Side-chain swaps in a nanobody against a HalOD1 output domain

The target was the HalOD1 output domain-containing protein from Saliphagus.

Target sequence: MDTGEVVRRRIGGAETPTTAVVTAIADVRGVETADVTPLHDSVDPDALNGLFESTSRRSRAGTVTFDHDGHRIELSFDDRMTVEVAALE

Starting nanobody, numbered sequentially along the chain: QVQLQESGGGLVQPGGSLRLSCAASGSISDNYLIGWYRQVPGKERELVATILGSSVKLFADSARGRFTISRGNAKNTVYLQMNNLKPEDTAVYYCWSINARTLTGETWGQGTQVTVSS

Predicted complex (target, then binder):
């Protein structure tokens, strides 16, 4: 399978970065969002949202990366916010 | 109040590498963003990279793939490893921190010059 463990999605206008991450992981794993390992095991959700808030204030492009529950999480913020989730080996 | 002190700047040839260090004084918790901005004369400071805790890393597009950021083990030190440096990386690099939960306590270092020139 050429890219079977990668999910990319846009972040909705009312959606927080943390909600978008959980939703993307659920999609990759094929589970409900309630079954996703709590994000706070890997990162403080309020701090992650604060990281986004601090950078959006400056209209800057960038990429946040971290690992959670065996997946690589990538949040990109350009003219749109996207999340990409890929399984780790 | 957190205080930040940079070191490691200098002159390097294109394609070279350089490691910057930022020592933070005082108590730094895992809810602080610590990282690097840079400023080219005549331009605004721009994000290079930051780290939250020890594992959540933010990179500007210009740094992604060439730079890495890490946090010292038991120390309040953050490192920026810059590889494959290019003339456009020439700038003053500032260490920067803020409390990510509250968005208060923003602090800047004094800056360290990085010059990439043949």
């Amino acid at each position: 399978m050429d890219t079977g463990e990668v999910v990319r999605r846009r972040i909705g206008g009312a959606e927080t970065p943390t909600t978008a991450v959980v939703t993307a992981i659920a999609d990759v794993r094929g589970v409900e969002t309630a079954d996703v390992t709590p994000l706070h095991d890997s990162v403080d959700p309020d701090a992650l949202n604060g990281l986004f808030e601090s950078t959006s204030r400056r209209s800057r492009a960038g990429t946040v990366t971290f690992d959670h529950d065996g997946h690589r999480i990538e949040l990109s913020f350009d003219d749109r916010m996207t999340v990409e989730v890929a399984a780790l080996e | 109040q957190v205080q930040l002190q940079e070191s490691g700047g200098g002159l390097v040839q294109p394609g070279g590498s350089l490691r910057l260090s930022c020592a933070a004084s005082g108590s730094i918790s895992d809810n602080y963003l610590i990282g690097w901005y840079r400023q080219v004369p005549g331009k605004e400071r721009e994000l290079v990279a930051t780290i939250l805790g020890s594992s959540v890393k933010l990179f500007a597009d210009s740094a992604r793939g060439r730079f890495t950021i890490s946090r010292g083990n038991a120390k309040n030190t953050v490192y920026l490893q810059m590889n494959n440096l290019k003339p456009e990386d020439t700038a003053v690099y500032y260490c920067w921190s803020i409390n990510a939960r509250t968005l208060t306590g923003e602090t800047w270092g004094q800056g360290t010059q990085v010059t990439v020139s043949s």

Nothing was tested at the bench, and all structures and effects on binding are computed predictions.

1. Swapping phenylalanine 59 to methionine in CDR2 and arginine 101 to phenylalanine in CDR3 gave a variant that scored below the parent, the best design so far. Phe59 had shared a backbone hydrogen bond with target Thr63, and Arg101 had formed salt bridges with target Asp44 and Asp46. The variant could not be placed reliably. Losing the positive charge was a plausible cause, though neither swap was tried alone.

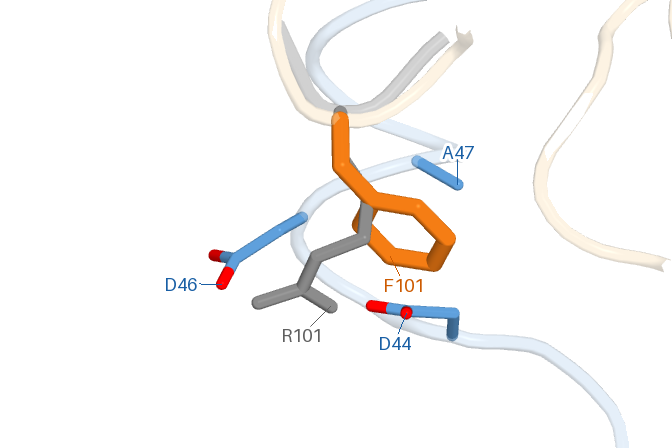
Arginine 101 to phenylalanine, overlaid on the parent's pose near target Asp44 and Asp46, with the old side chain gray, the new one orange and target residues blue. Dashes in these pictures mark polar contacts in a single prediction; the text follows the consensus of the predictions, so the two can differ.

2. Leucine 33 to tyrosine in CDR1, with leucine 58 to histidine in CDR2, was predicted to diminish binding. Leu33 had rested against target Leu51, and Leu58 against target Thr63, Val64 and Phe77. No dependable pose emerged, perhaps because polar rings suited this largely hydrophobic surface poorly.

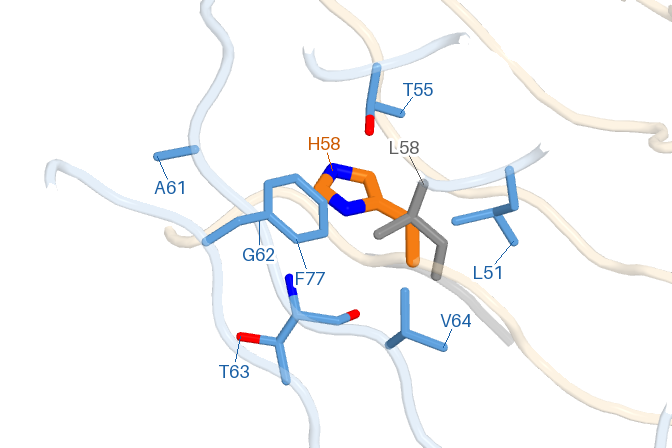
Leucine 58 to histidine, overlaid on the parent's pose beside target Thr63, Val64 and Phe77.

3. Leucine 58 to isoleucine, on its own, came out behind in the prediction. The nanobody's position became uncertain, although the side chain kept its size and hydrophobicity. Branching nearer the backbone may have spoiled the fit against target Val64 and Phe77.

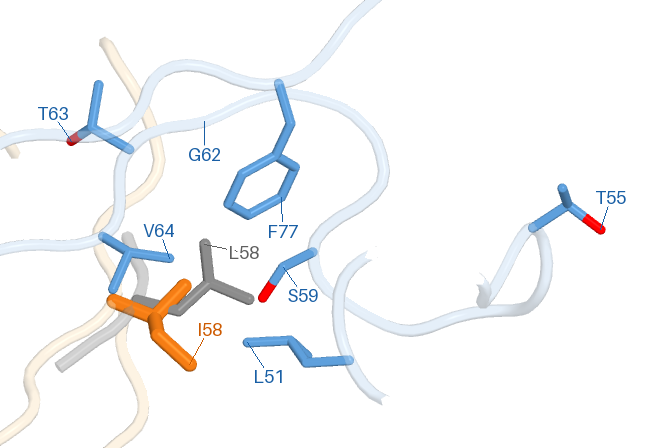
Leucine 58 to isoleucine near target Thr63, Val64 and Phe77.

4. A variant combining leucine 52 to isoleucine in CDR2 with leucine 103 to phenylalanine in CDR3 was predicted to bind worse. Leu52 had lain against Ala47 of a target helix, and Leu103 against target Gly50 and Glu53. Both replacements were hydrophobic, so shape was the likelier problem, but without a trustworthy pose neither could be singled out.

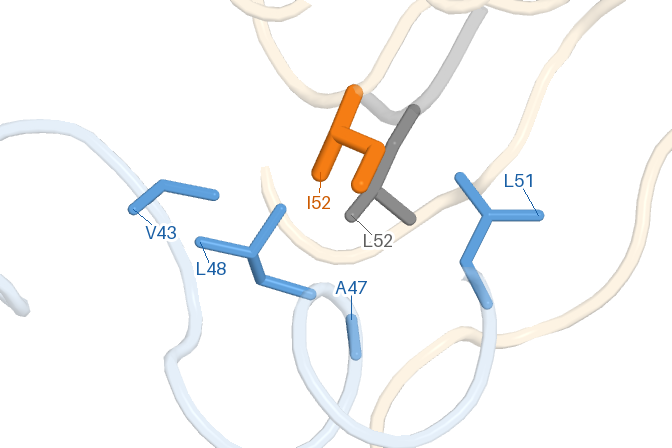
Leucine 52 to isoleucine near target Val43, Ala47, Leu48 and Leu51.

5. Alanine 100 to threonine in CDR3 scored below the parent. The alanine methyl had met target Ala47, and the threonine variant found no clear placement. Such a close approach to the helix probably left little room for a branched side chain.

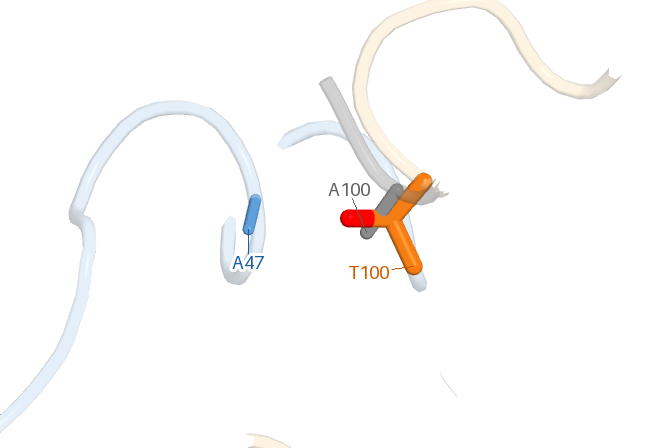
Alanine 100 to threonine beside target Ala47.

6. Two CDR2 swaps, valine 56 to glutamate and leucine 58 to phenylalanine, together came out behind in the prediction. Val56 had covered target Val43 and Phe66, where a buried charge would be costly, while a ring at 58 may have crowded target Val64 and Phe77. The pose was too uncertain to distinguish these explanations.

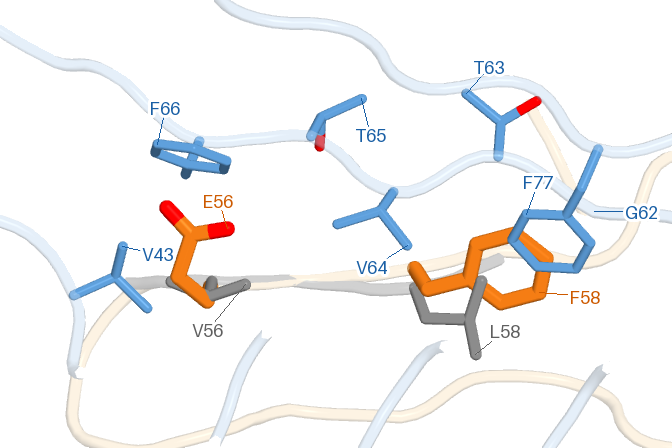
Valine 56 to glutamate and leucine 58 to phenylalanine, overlaid on the parent's pose near target Val43, Val64, Phe66 and Phe77.

7. Asparagine 31 to serine in CDR1, with serine 55 to valine in CDR2, was predicted to boost binding. Asn31 had lacked a steady partner, whereas Ser31 brushed target Asp44 and Ala47. Val55, like the serine before it, only grazed target Ser42, Thr65 and Phe66. Framework Arg64 gained a hydrogen bond to target Thr63. These modest changes did not reveal which swap helped, and both were carried forward.

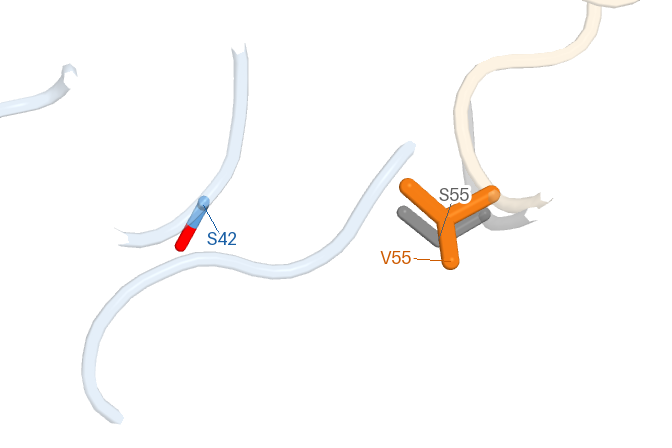
Serine 55 to valine near target Ser42.

8. With leucine 58 to aspartate and arginine 101 to glycine, the nanobody was predicted to bind far worse. Leu58 had nestled among target Leu51, Gly62, Thr63, Val64 and Phe77, and Arg101 had paired with target Asp44 and Asp46. Charging the hydrophobic contact or removing the salt bridges could each explain why no credible pose remained.

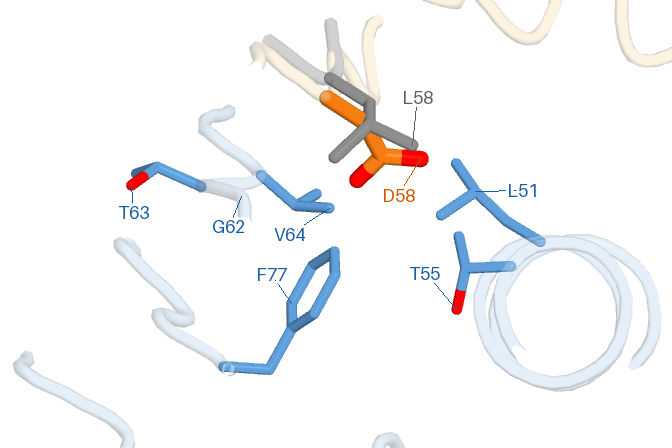
Leucine 58 to aspartate, overlaid on the parent's pose among target Leu51, Val64 and Phe77.

9. Lysine 57 to phenylalanine in CDR2 scored far below the parent. Lys57 had formed a backbone hydrogen bond with Thr65 on a target strand, and the variant had no reliable placement. Phenylalanine can make the same bond, so the contacts did not explain the loss, though this parent may have lacked room for the ring.

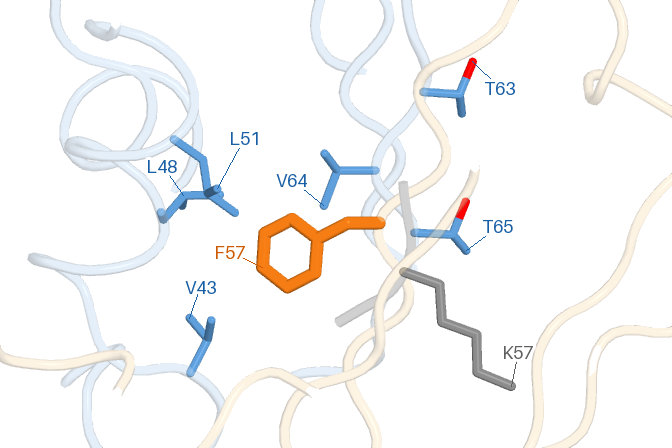
Lysine 57 to phenylalanine near target Leu48, Leu51, Val64 and Thr65.

10. Leucine 33 to valine and leucine 103 to methionine together scored about level with the parent. Val33 still met target Leu51, Met103 added target Ser54 to the contacts with Gly50 and Glu53, and Ala100 reached target Gly50. However, Arg101 lost its packing and salt bridge with target Asp46, and Leu58 left target Thr63. Gains and losses appeared to cancel, and neither swap was kept.

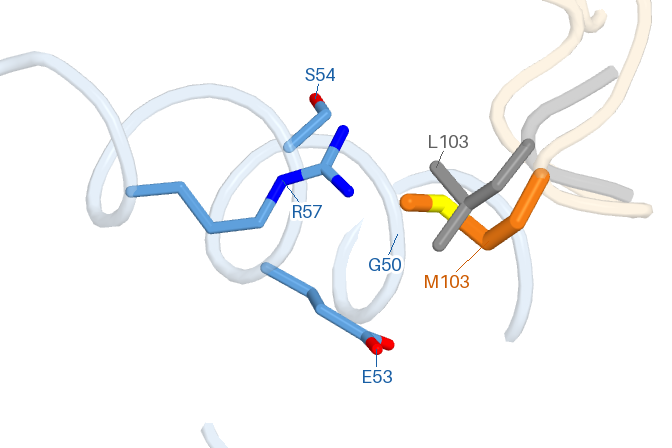
Leucine 103 to methionine near target Gly50, Glu53 and Ser54.

11. Valine 55 to leucine, paired with alanine 100 to phenylalanine, came out far behind in the prediction and gave no dependable pose. Val55 had made only glancing contacts, while Ala100 had sat against target Ala47. As with threonine, excess bulk at 100 was a likely cause, although the leucine may have contributed.

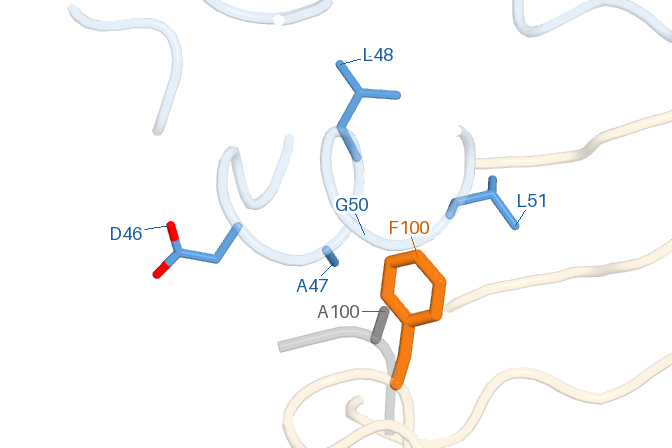
Alanine 100 to phenylalanine beside target Asp46, Ala47 and Gly50.

12. Leucine 58 to proline with phenylalanine 59 to valine was predicted to diminish binding greatly. The variant could not be positioned with confidence. Proline lacks an amide hydrogen and restricts the backbone, so it may have disturbed the neighbouring hydrogen bonds to target Thr63 and Thr65, besides giving up the leucine's hydrophobic reach.

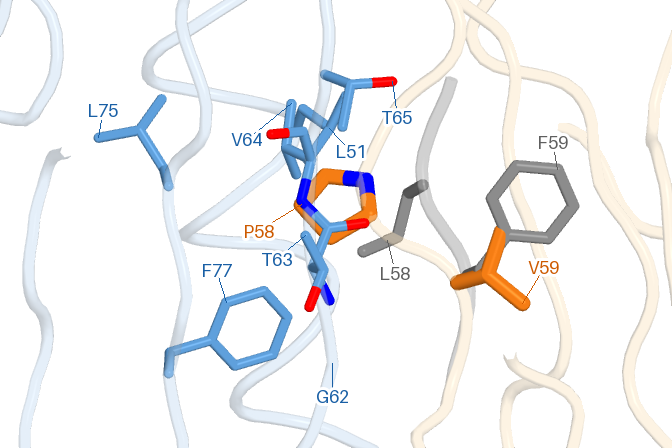
Leucine 58 to proline and phenylalanine 59 to valine, overlaid on the parent's pose near target Thr63, Val64 and Phe77.

13. Leucine 103 to glycine scored above the parent and was retained. The leucine's contacts with target Gly50 and Glu53 gave way to a faint touch on target Ser54. That packing was evidently dispensable, and glycine may have let CDR3 settle more easily.

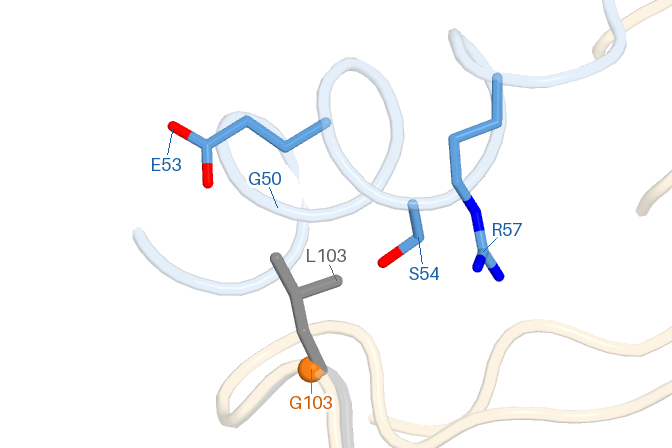
Leucine 103 to glycine near target Gly50, Glu53 and Ser54.

14. After serine 31 to aspartate, the nanobody was predicted to bind far worse. In this parent, Ser31 had formed a hydrogen bond with target Asp44. Replacing the hydroxyl with a carboxylate would have brought like charges together, which probably explained the lack of a clear pose.

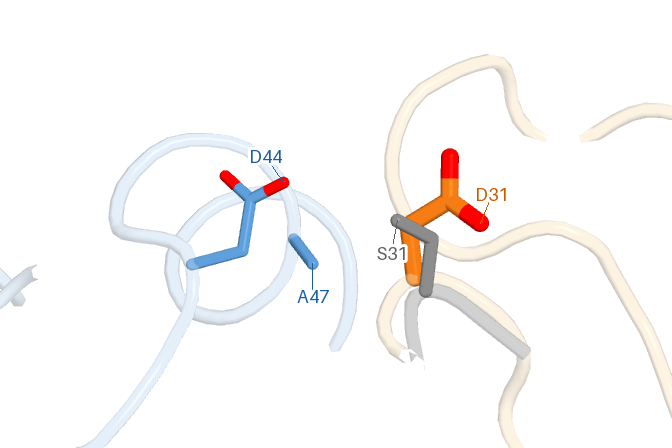
Serine 31 to aspartate near target Asp44 and Ala47.

15. Leucine 33 to alanine, with glutamate 106 to glutamine in CDR3, came out ahead in the prediction. Ala33 only skimmed target Leu51, which Leu58 now contacted. Gln106 gave up the salt bridge to target Arg58, while nanobody Trp96 lost target Ser54 and Thr55, and nanobody Ile98 lost target Ser54. These mostly lost contacts did not account for the gain, and neither swap could be credited alone. Both passed into the parent.

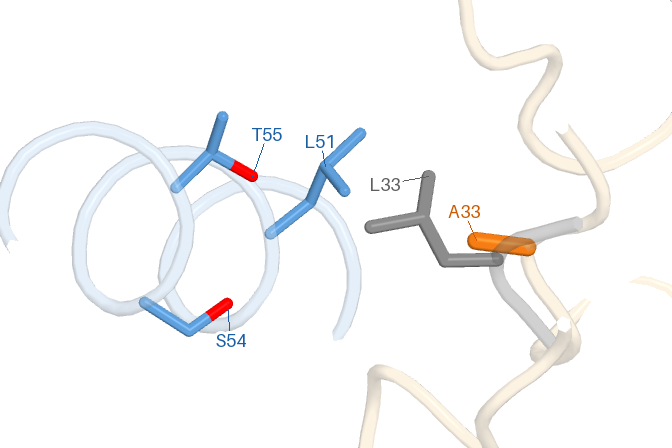
Leucine 33 to alanine near target Leu51, Ser54 and Thr55.

16. Leucine 58 to glutamine scored far below the parent, leaving the pose unresolved. Leu58 had been surrounded by target Leu51, Thr55, Thr63, Val64 and Phe77, a poor setting for a polar amide. Together with the isoleucine result, this suggested that the site required both leucine's shape and its hydrophobicity.

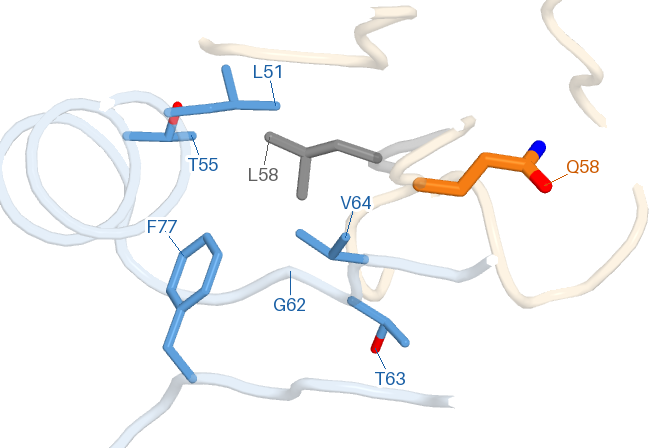
Leucine 58 to glutamine, overlaid on the parent's pose among target Leu51, Val64 and Phe77.

17. Lysine 57 to phenylalanine, tried again on the current parent, was predicted to bind better and was kept. The pose shifted, and Phe57 lodged among target Leu48, Leu51, Phe52 and Val64. Val55 replaced Val56 against target Val43 and Phe66, and Ala33 met target Leu51 as Leu58 left it. The backbone bonds to target Thr65 and Thr63 passed from nanobody positions 57 and 59 to 56 and 58, so CDR2 had in effect slid by one residue. The swaps at 33, 103 and 106 acquired since trial 9 presumably permitted this, perhaps because the smaller Ala33 freed space.

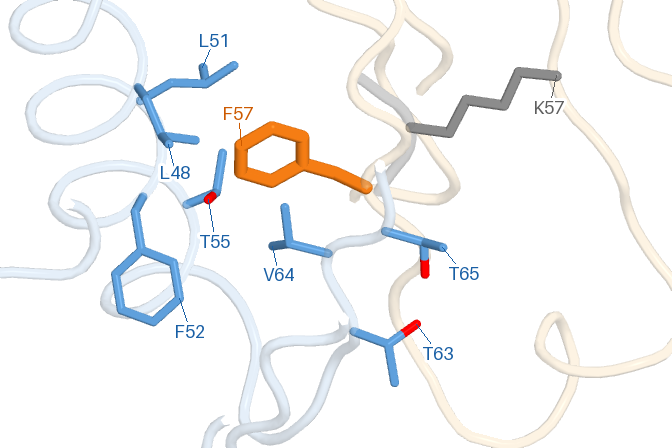
Lysine 57 to phenylalanine among target Leu48, Leu51, Phe52 and Val64.

18. Valine 55 to isoleucine came out far behind in the prediction, with no reliable placement. Val55 had by then fitted against target Val43 and Phe66. One extra carbon apparently overfilled that site, consistent with the earlier loss for the pair containing leucine at 55.

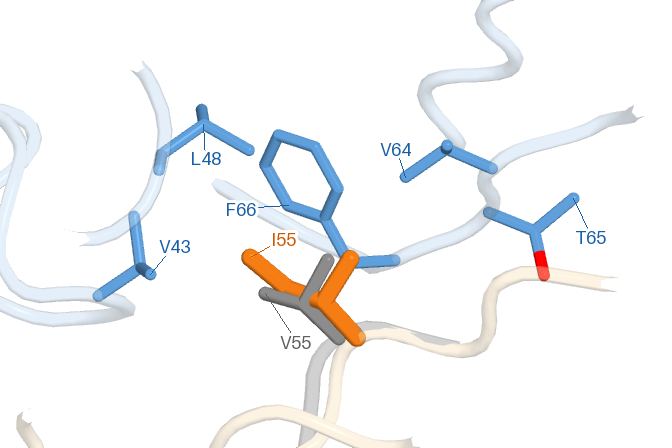
Valine 55 to isoleucine near target Val43 and Phe66.

19. Serine 31 to tyrosine was predicted to diminish binding sharply. The hydrogen bond to target Asp44 gave way to light contact with Asp44 and Ala47, and nanobody Asp30 came unfavourably close to Asp44. Ala100 gained packing and a backbone bond with target Leu51, but framework Ala60 lost its backbone bond to target Ala61. The large ring seemed to have displaced the nanobody.

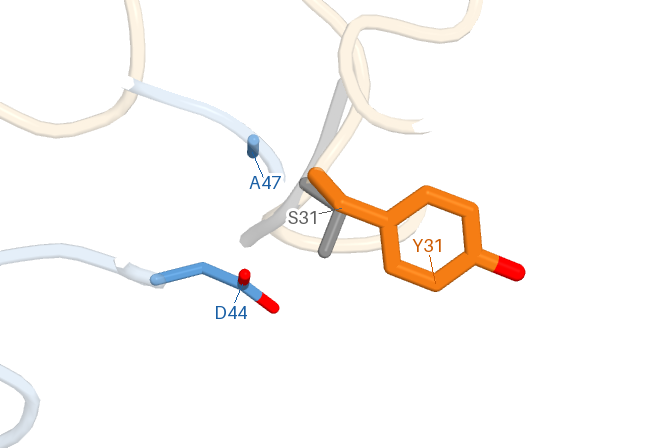
Serine 31 to tyrosine near target Asp44 and Ala47.

The best design was that of trial 17, which scored far above the start and had a confidently predicted interface. It carried Ser31, Ala33, Val55, Phe57, Gly103 and Gln106.

Final sequence: QVQLQESGGGLVQPGGSLRLSCAASGSISDSYAIGWYRQVPGKERELVATILGSVVFLFADSARGRFTISRGNAKNTVYLQMNNLKPEDTAVYYCWSINARTGTGQTWGQGTQVTVSS

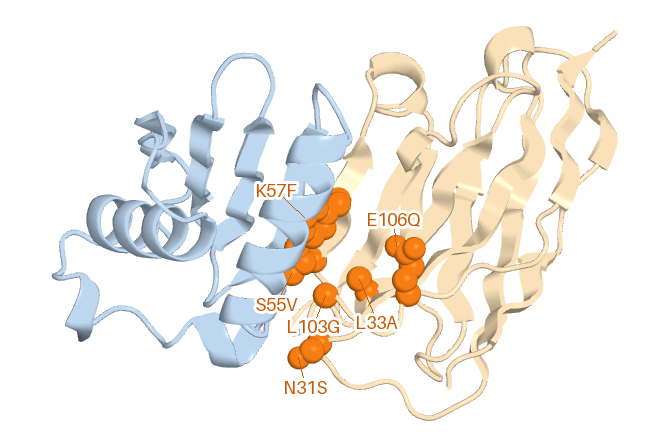
The final complex, with the target pale blue, the nanobody pale orange and the side chains that differ from the start as orange spheres.

The predictions favored a binder whose CDR2 ran along the target's strand and filled the hydrophobic surface beside it. Nanobody Val56, Leu58 and Ala60 made backbone bonds to target Thr65, Thr63 and Ala61. Phe57 supplied an aromatic ring against target Leu48, Leu51, Phe52 and Val64, but helped only once Ala33, Gly103 and Gln106 were present. Around it, Leu52 covered target Val43, Ala47, Leu48 and Leu51, Val55 fitted target Val43 and Phe66, Phe59 met target Thr55, Ser59 and Phe77, and framework Leu47 touched target Thr55.

At the target's acidic Asp44 and Asp46, the predictions favored a small hydrogen-bond donor at nanobody position 31 and the positive charge of Arg101, although that arginine was never replaced alone. Small residues suited nanobody positions 33, 100 and 103, and the salt bridge from 106 appeared dispensable. The models disfavored an acid or a large ring at 31 and anything bulkier than valine at 55 or alanine at 100. Every variant that replaced Leu58 also fell behind, though all were tried before CDR2 shifted.